# Shaping a minibinder for the FKBP-type domain of trigger factor

An aspartate sits on a strand in the middle of our site, offering both its backbone and its side chain for hydrogen bonds. It belongs to the target, the FKBP-type PPIase domain of trigger factor from Leifsonia xyli subsp. xyli. Every structure and outcome here is a computed prediction, untested by experiment.

Target sequence: GDFAQIDLVAEIGGEEVDTAANISYEIGSGELIEGIDEALDTLTAGETTTFEAPLMGGDHEGENAQITVTLNAVKERELP

Starting binder, 72 residues: SKKVERMFNSYMRIIFRQPEFARKFSKASEKKREEFKEEIRKVILKNPGGFFTNLSKAQERLEKLLEEAENQ

The two are predicted to dock like this:
């Protein structure tokens, strides 16, 4: 599938607990945070949305967080 | 620890779904492949609380290591 280039911010109680820029994620793979495929499906490049999901790891693993995702670009998988 | 191993495995799965990284990694020397794995473990051990942050650092480190291998 296609790859999304994304920025992520996780907040709990309005406080940022994790953040990342320019992550490459295969859309539909299920390998990242729950709900991200649905969120990305609502976006075009340059747009941002927020959803809730349980965190995957770290000090807050399993806690429901507000996730803000920004879609920077979509890279198509090029096949010969 | 089990937490570090789970995070390491997750990052490997996420990063190597990208065909260009998988291809470059398979072409790299065994020494370079082990170097990458050690770098990822170091990233996780220094900040086990930041899953997204560590994933971003891991991708950046892989890109740099593979570019260095190609330019030699």
């Amino acid at each position: 599938g296609d790859f999304a280039q994304i920025d992520l911010v996780a907040e709990i109680g309005g406080e940022e607990v994790d953040t990342a820029a320019n992550i490459s994620y295969e859309i539909g793979s299920g390998e990242l945070i729950e709900g991200i495929d649905e969120a990305l499906d609502t976006l075009t490049a340059g747009e941002t949305t927020t959803f809730e999901a349980p965190l995957m790891g770290g000090d807050h693993e399993g806690e429901n967080a507000q996730i803000t995702v920004t879609l920077n670009a979509v890279k198509e998988r090029e096949l010969p | 620890s089990k937490k570090v191993e789970r995070m390491f495995n997750s990052y490997m799965r996420i990063i190597f779904r990208q065909p260009e990284f998988a291809r470059k990694f398979s072409k790299a020397s065994e020494k370079k492949r082990e170097e990458f794995k050690e770098e990822i473990r170091k990233v996780i051990l220094k900040n086990p609380g930041g899953f997204f942050t560590n994933l971003s650092k891991a991708q950046e480190r892989l890109e740099k290591l593979l570019e260095e291998a190609e330019n030699q």

That aspartate is Asp18, and the binder meets it with Phe51, Phe52 and Thr53 at the start of helix 4. Binder helix 1 presents arginines to the target's Glu26, Glu31 and Glu61. All replacements are in the binder, and each mutant is made from and compared with the parent sequence, meaning the best design so far.

1. What happens if we make I14V and R17H in helix 1? The mutant ranks far worse. In the parent sequence, Ile14 rests against target Glu31, while Arg17 forms salt bridges with target Glu26 and Glu31. Histidine is shorter and mostly uncharged, so it probably cannot serve those acids. However, the mutant cannot be placed reliably on the target, and the smaller valine may share the blame.

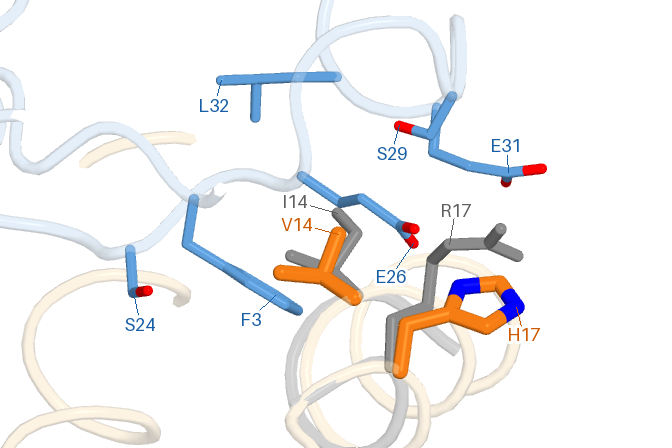
R17H and I14V beside target Glu26, Ser29 and Glu31, with old side chains in gray, new ones in orange and target residues in blue. Each close-up shows one of several predicted models, with close polar atoms joined by dashes; a bond that most other predictions lack is treated as absent in the text.

2. How about R13A with R17Y, on the same helix? This pair is predicted to impair binding. Ala13 only grazes target Glu31, where Arg13 makes a salt bridge. Tyr17 lies against target Glu26, Ser29 and Glu31 but brings no charge, which suggests that covering this acidic patch is a poor substitute for pairing with its charges.

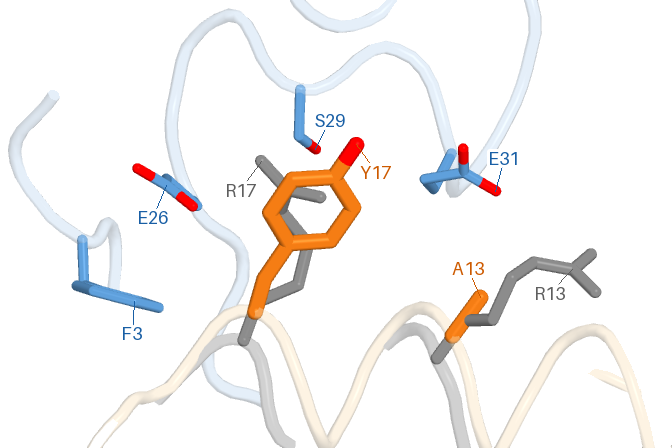
R17Y and R13A with target Phe3, Glu26, Ser29 and Glu31.

3. Turning to helix 4, what do F52S and Q59R do? By the model, the mutant is far less likely to bind, and no dependable bound arrangement emerges. The parent's Phe52 nestles against target Leu8, Asp18 and Ile33, and its Gln59 hydrogen-bonds to the backbone of target Ser24. A small, polar serine would presumably leave the hydrophobic residues uncovered, though the arginine may contribute too.

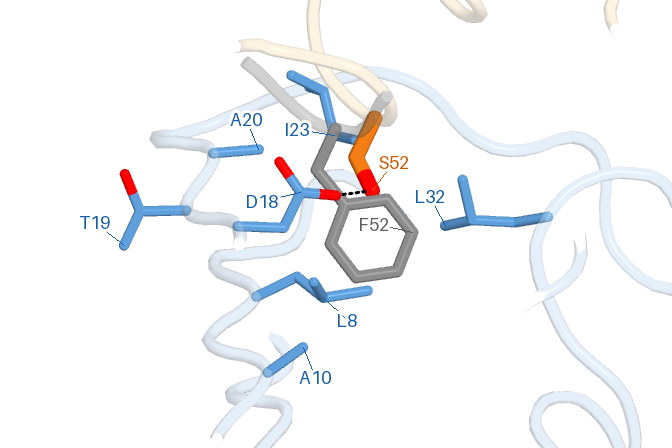
F52S among target Leu8, Ala10, Asp18 and Ala20.

4. What would you expect from P48Q with F52I? The result is inferior by the score. Ile52 keeps the phenylalanine's partners and adds target Ala20, while loop position 48 gives up a faint touch on target Gly58. Further along helix 4, however, contacts with target Thr19, Ile23 and Ser24 are lost. Perhaps the branched isoleucine seats the helix differently, so that shape matters as well as hydrophobicity.

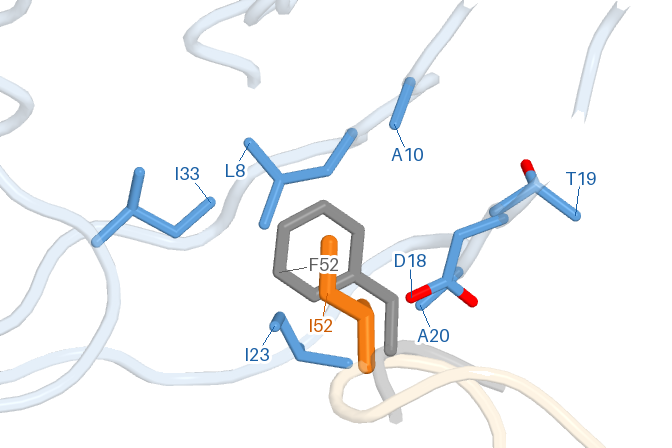
F52I with target Leu8, Asp18, Ala20 and Ile33.

5. And if we combine G49Q with L55A? The pair is predicted to be severely damaging, with no trustworthy complex to inspect. In the parent sequence, Gly49 sits in a loop skimming target Gly58 and Asp59, and Leu55 on helix 4 leans on target Ile23. Alanine is probably too short for that hydrophobic contact, although this mutant alone cannot separate the replacements.

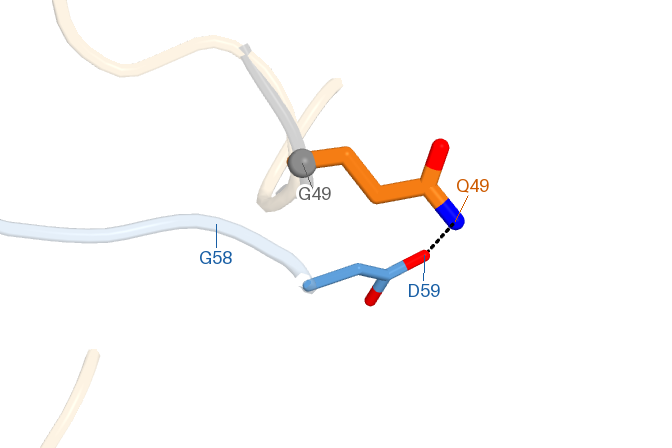
G49Q next to target Gly58 and Asp59.

6. What comes of exchanging two prolines, through P19I and P48S? The ranking is about the same, and we keep the parent sequence. On helix 2, Pro19 contacts target Phe3 and Arg77, whereas Ile19 merely brushes target Leu79. Ser48, like the proline, hardly reaches the target, and binder Phe51 trades target Gly57 for Leu32. Neither proline seems essential.

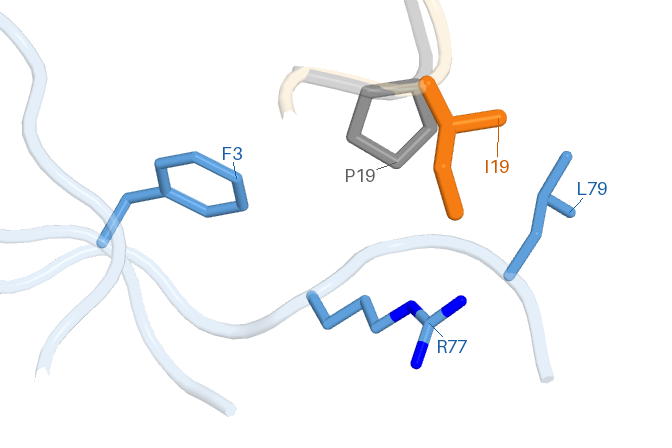
P19I near target Phe3, Arg77 and Leu79.

7. How does G49Q fare in the company of Q18M? These loop replacements are predicted to be tolerated, without real gain, so neither is kept. Met18 covers target Phe3 and Ser24 just as the glutamine does, and Gln49 settles against target Asp59. Since glutamine can fit at position 49, suspicion for the fifth mutant falls more heavily on L55A.

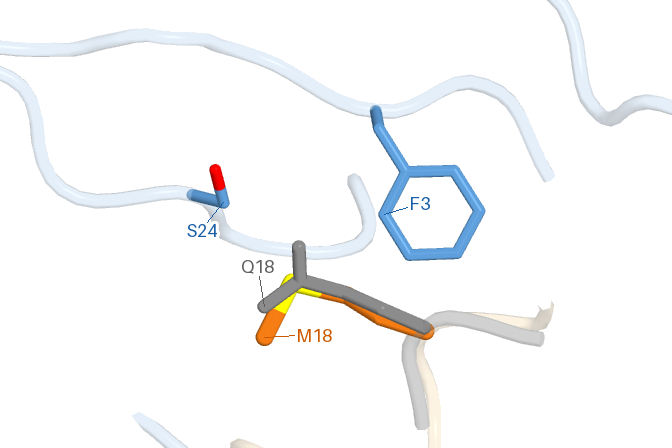
Q18M beside target Phe3 and Ser24.

8. What do you make of K3R with G50K? This mutant is superior by the score and becomes the parent sequence. On helix 1, Lys3 has no lasting partner, but Arg3 reaches target Gly58 and forms a salt bridge with Asp59. In the loop, Lys50 lies along target Asp18, which glycine scarcely meets. Binder Gly49 also gains a backbone hydrogen bond with target Asp59 and Phe52 picks up target Ala10, while Pro19 leaves target Arg77. Long, positive side chains plausibly suit this acidic surface, but we cannot divide the credit.

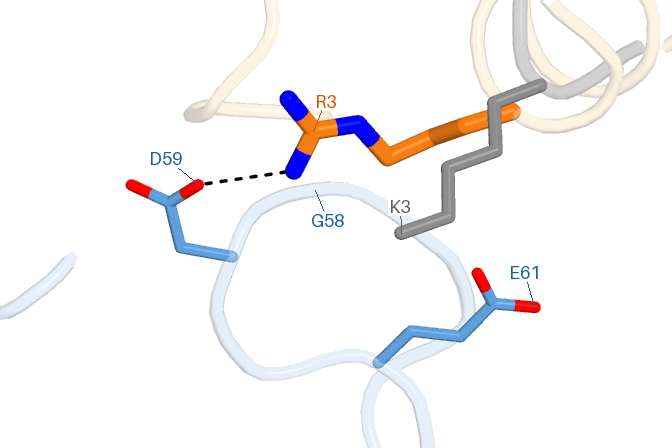
K3R with target Gly58, Asp59 and Glu61.

9. Where do S10P and F51Y take us? The mutant ranks worse than its new parent. Tyr51 preserves the phenylalanine's backbone hydrogen bond to target Asp18 and its packing against Met56 and Gly57. Position 10 has no steady contact either way, but proline tends to disrupt helices. A distorted helix 1 might explain why binder Arg3 slips off target Gly58.

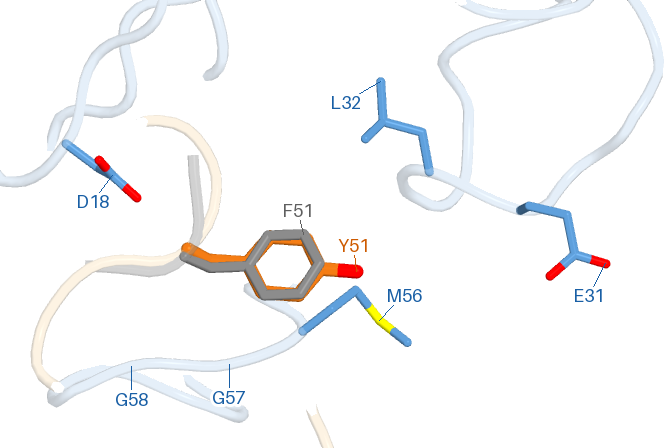
F51Y near target Asp18, Met56 and Gly57.

10. Suppose we pair R17H with I14T: what then? Binding is predicted to be badly impaired, and the binder finds no convincing position. The parent sequence has Ile14 against target Glu31 and Arg17 bridging target Glu26 and Glu31. Losing the arginine's charge and reach is again a likely cause, but both histidine mutants also alter Ile14.

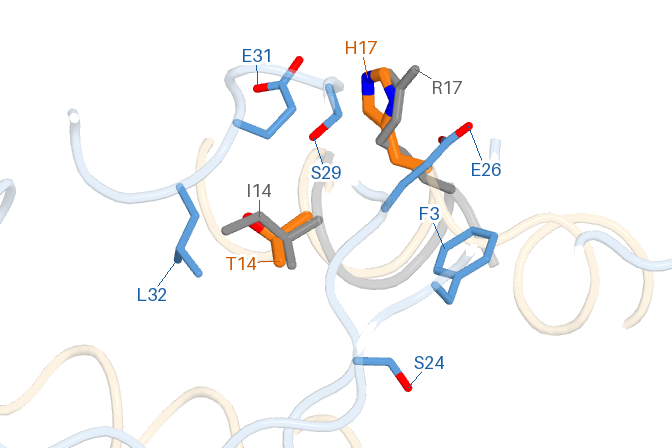
R17H and I14T, laid onto the earlier design's pose, with target Glu26, Ser29 and Glu31.

11. What is the effect of F52Q together with Q59N? The mutant is less likely to bind, by the model. Gln52 retains target Leu8 and Asp18, including the backbone hydrogen bond, but loses Ala10 and Ile33. The shorter Asn59 gives up the glutamine's packing on target Ile23 and its hydrogen bonds to the Asn22 and Ser24 backbone. Either loss could account for the decline.

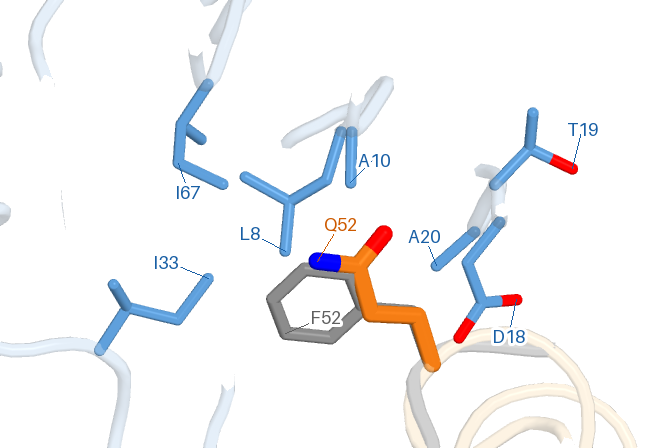
F52Q among target Leu8, Ala10, Asp18 and Ile33.

12. How do K50N and S56Y compare with the parent sequence? They are inferior by the score. Asn50 still touches target Asp18, though without a positive charge. On helix 4, Ser56 fits against target Ala20 and hydrogen-bonds to the Ala21 backbone, whereas Tyr56 simply rests on Ala21. A small hydroxyl side chain may suit this close approach better than a bulky ring.

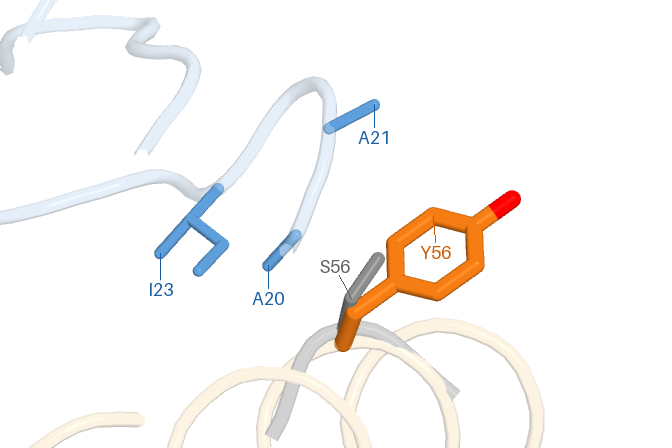
S56Y beside target Ala20, Ala21 and Ile23.

13. What if F51Y returns, now with K24R? The combination is predicted to be advantageous, and both replacements join the parent sequence. Position 24, on helix 2, has no steady target contact before or after, and Tyr51 keeps the phenylalanine's partners, target Asp18, Met56 and Gly57. Binder Lys50 gains a hydrogen bond to the backbone of target Val17, while Gln59 loses its bond to target Asn22. These contacts do not clearly explain the gain, but the result points to S10P as the ninth mutant's problem.

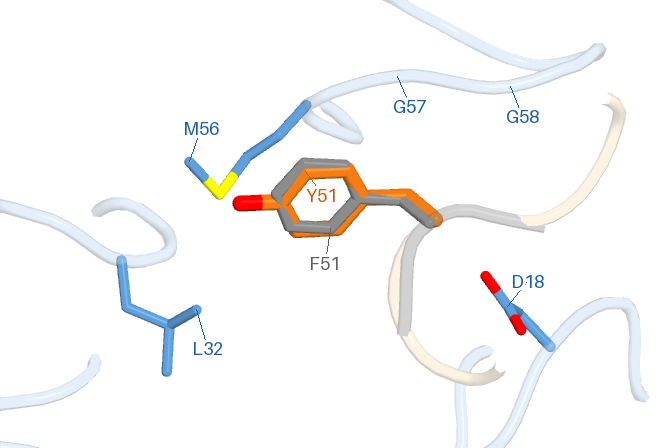
F51Y with target Asp18, Leu32, Met56 and Gly57.

14. What follows from the loop replacements Q18N and K50I? This mutant ranks worse. Asn18 holds on to target Phe3 but no longer reaches Ser24. Ile50 cannot make the lysine's hydrogen bond to target Val17 and only skims Asp18. Binder Arg17 regains packing against target Glu31, apparently too little to offset the lost reach and charge.

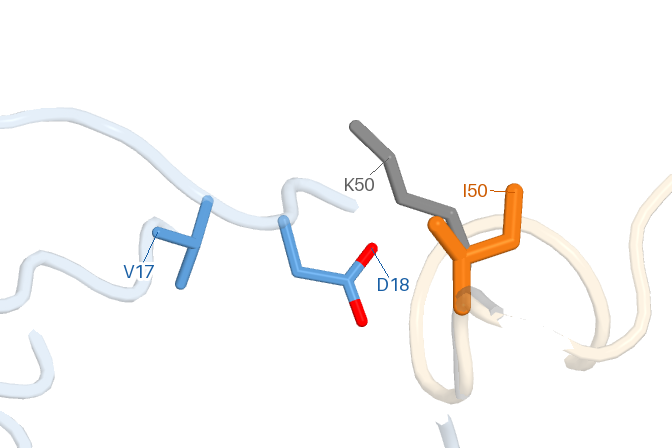
K50I next to target Val17 and Asp18.

15. How would you judge R17T with E20S? The model makes this mutant far less likely to bind. Thr17 still touches target Glu26, but the arginine's salt bridge is gone, as is its contact with target Ser29. On helix 2, position 20 goes from no steady contact to a glancing one with target Glu78. Every mutant lacking Arg17 has fallen behind, which argues for a long, positive side chain there.

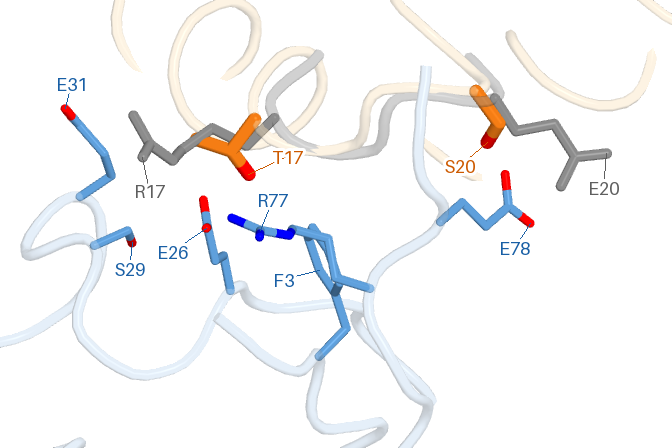
R17T and E20S with target Glu26, Ser29, Glu31 and Glu78.

16. What about E20T alongside L55Y? The pair is predicted to be highly damaging. Thr20, like the glutamate, has no regular partner. Tyr55 keeps the leucine's contact with target Ile23 and adds a hydrogen bond to the Ser24 backbone, and new packing appears elsewhere on target Leu32 and Ile67. Yet binder Arg17 loses its packing on target Glu26, and Ser56 its bond to target Ala21. The larger ring may shift the binder, although a cost of removing Glu20 cannot be excluded.

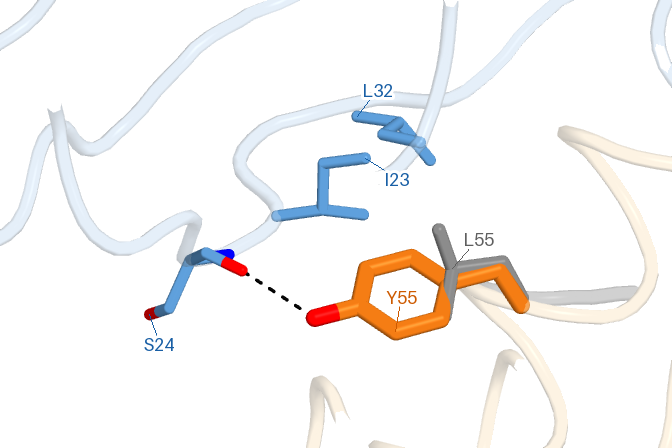
L55Y near target Ile23, Ser24 and Leu32.

17. What happens with R6K and K50G, which restores the original glycine? The mutant is inferior by the score. On helix 1, Lys6 maintains the arginine's salt bridge with target Glu61. Gly50 loses the hydrogen bond to target Val17 and most of the contact with Asp18, and binder Glu20 comes close to the like-charged target Glu78. Removing Lys50 is the likelier cause, in line with the asparagine and isoleucine mutants.

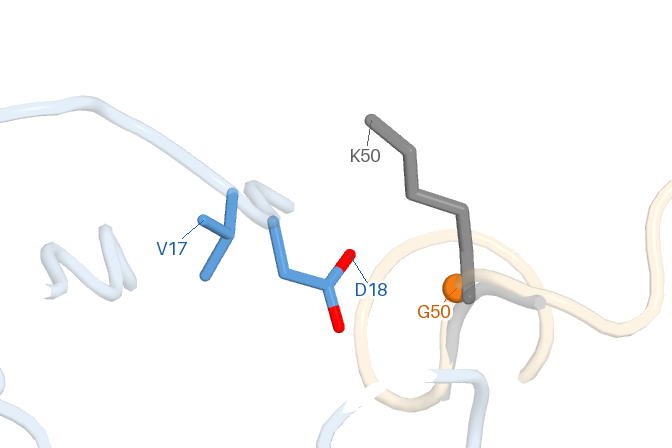
K50G beside target Val17 and Asp18.

The best design overall is the thirteenth mutant, which carries K3R, K24R, G50K and F51Y. It ranks far better than the start, and its interface is predicted with confidence.

Final sequence: SKRVERMFNSYMRIIFRQPEFARRFSKASEKKREEFKEEIRKVILKNPGKYFTNLSKAQERLEKLLEEAENQ

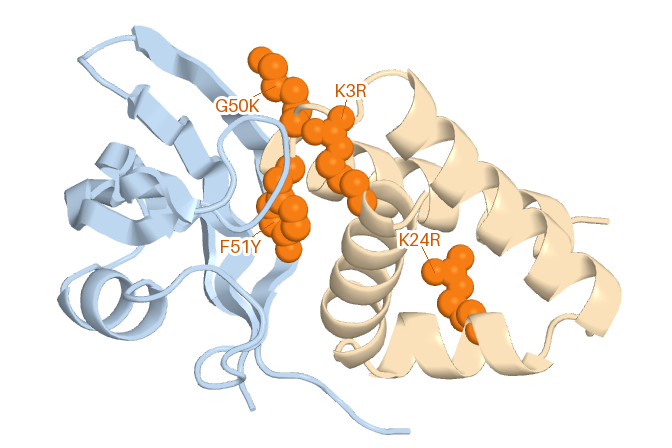
The whole final complex, with the target in pale blue, the binder in pale orange and the side chains that differ from the start as orange spheres.

So what does this target want from a binder? Because the replacements come in pairs, the lessons for single positions are inferences. At the center, the predictions favor binder residues 51 to 53 hydrogen-bonding along target Asp18 and Thr19, with an aromatic ring at 51, phenylalanine at 52 against the hydrophobic Leu8, Ala10 and Ile33, and the unvaried Thr53 beside them. Further along helix 4, they favor leucine at 55 against target Ile23 and a small serine at 56 by the Ala21 backbone.

Around that center, they favor long, positive side chains: binder Arg17 for target Glu26, Arg13 for Glu31, Arg3 for Asp59, Arg6 for Glu61, and Lys50 for Val17 and Asp18. Binder positions 18, 19, 48 and 49 appear to allow some variation. The predictions argue against removing the charge at 17 or 50, putting a smaller or polar residue at 52, shrinking Leu55, crowding 55 or 56 with a ring, and placing proline within helix 1.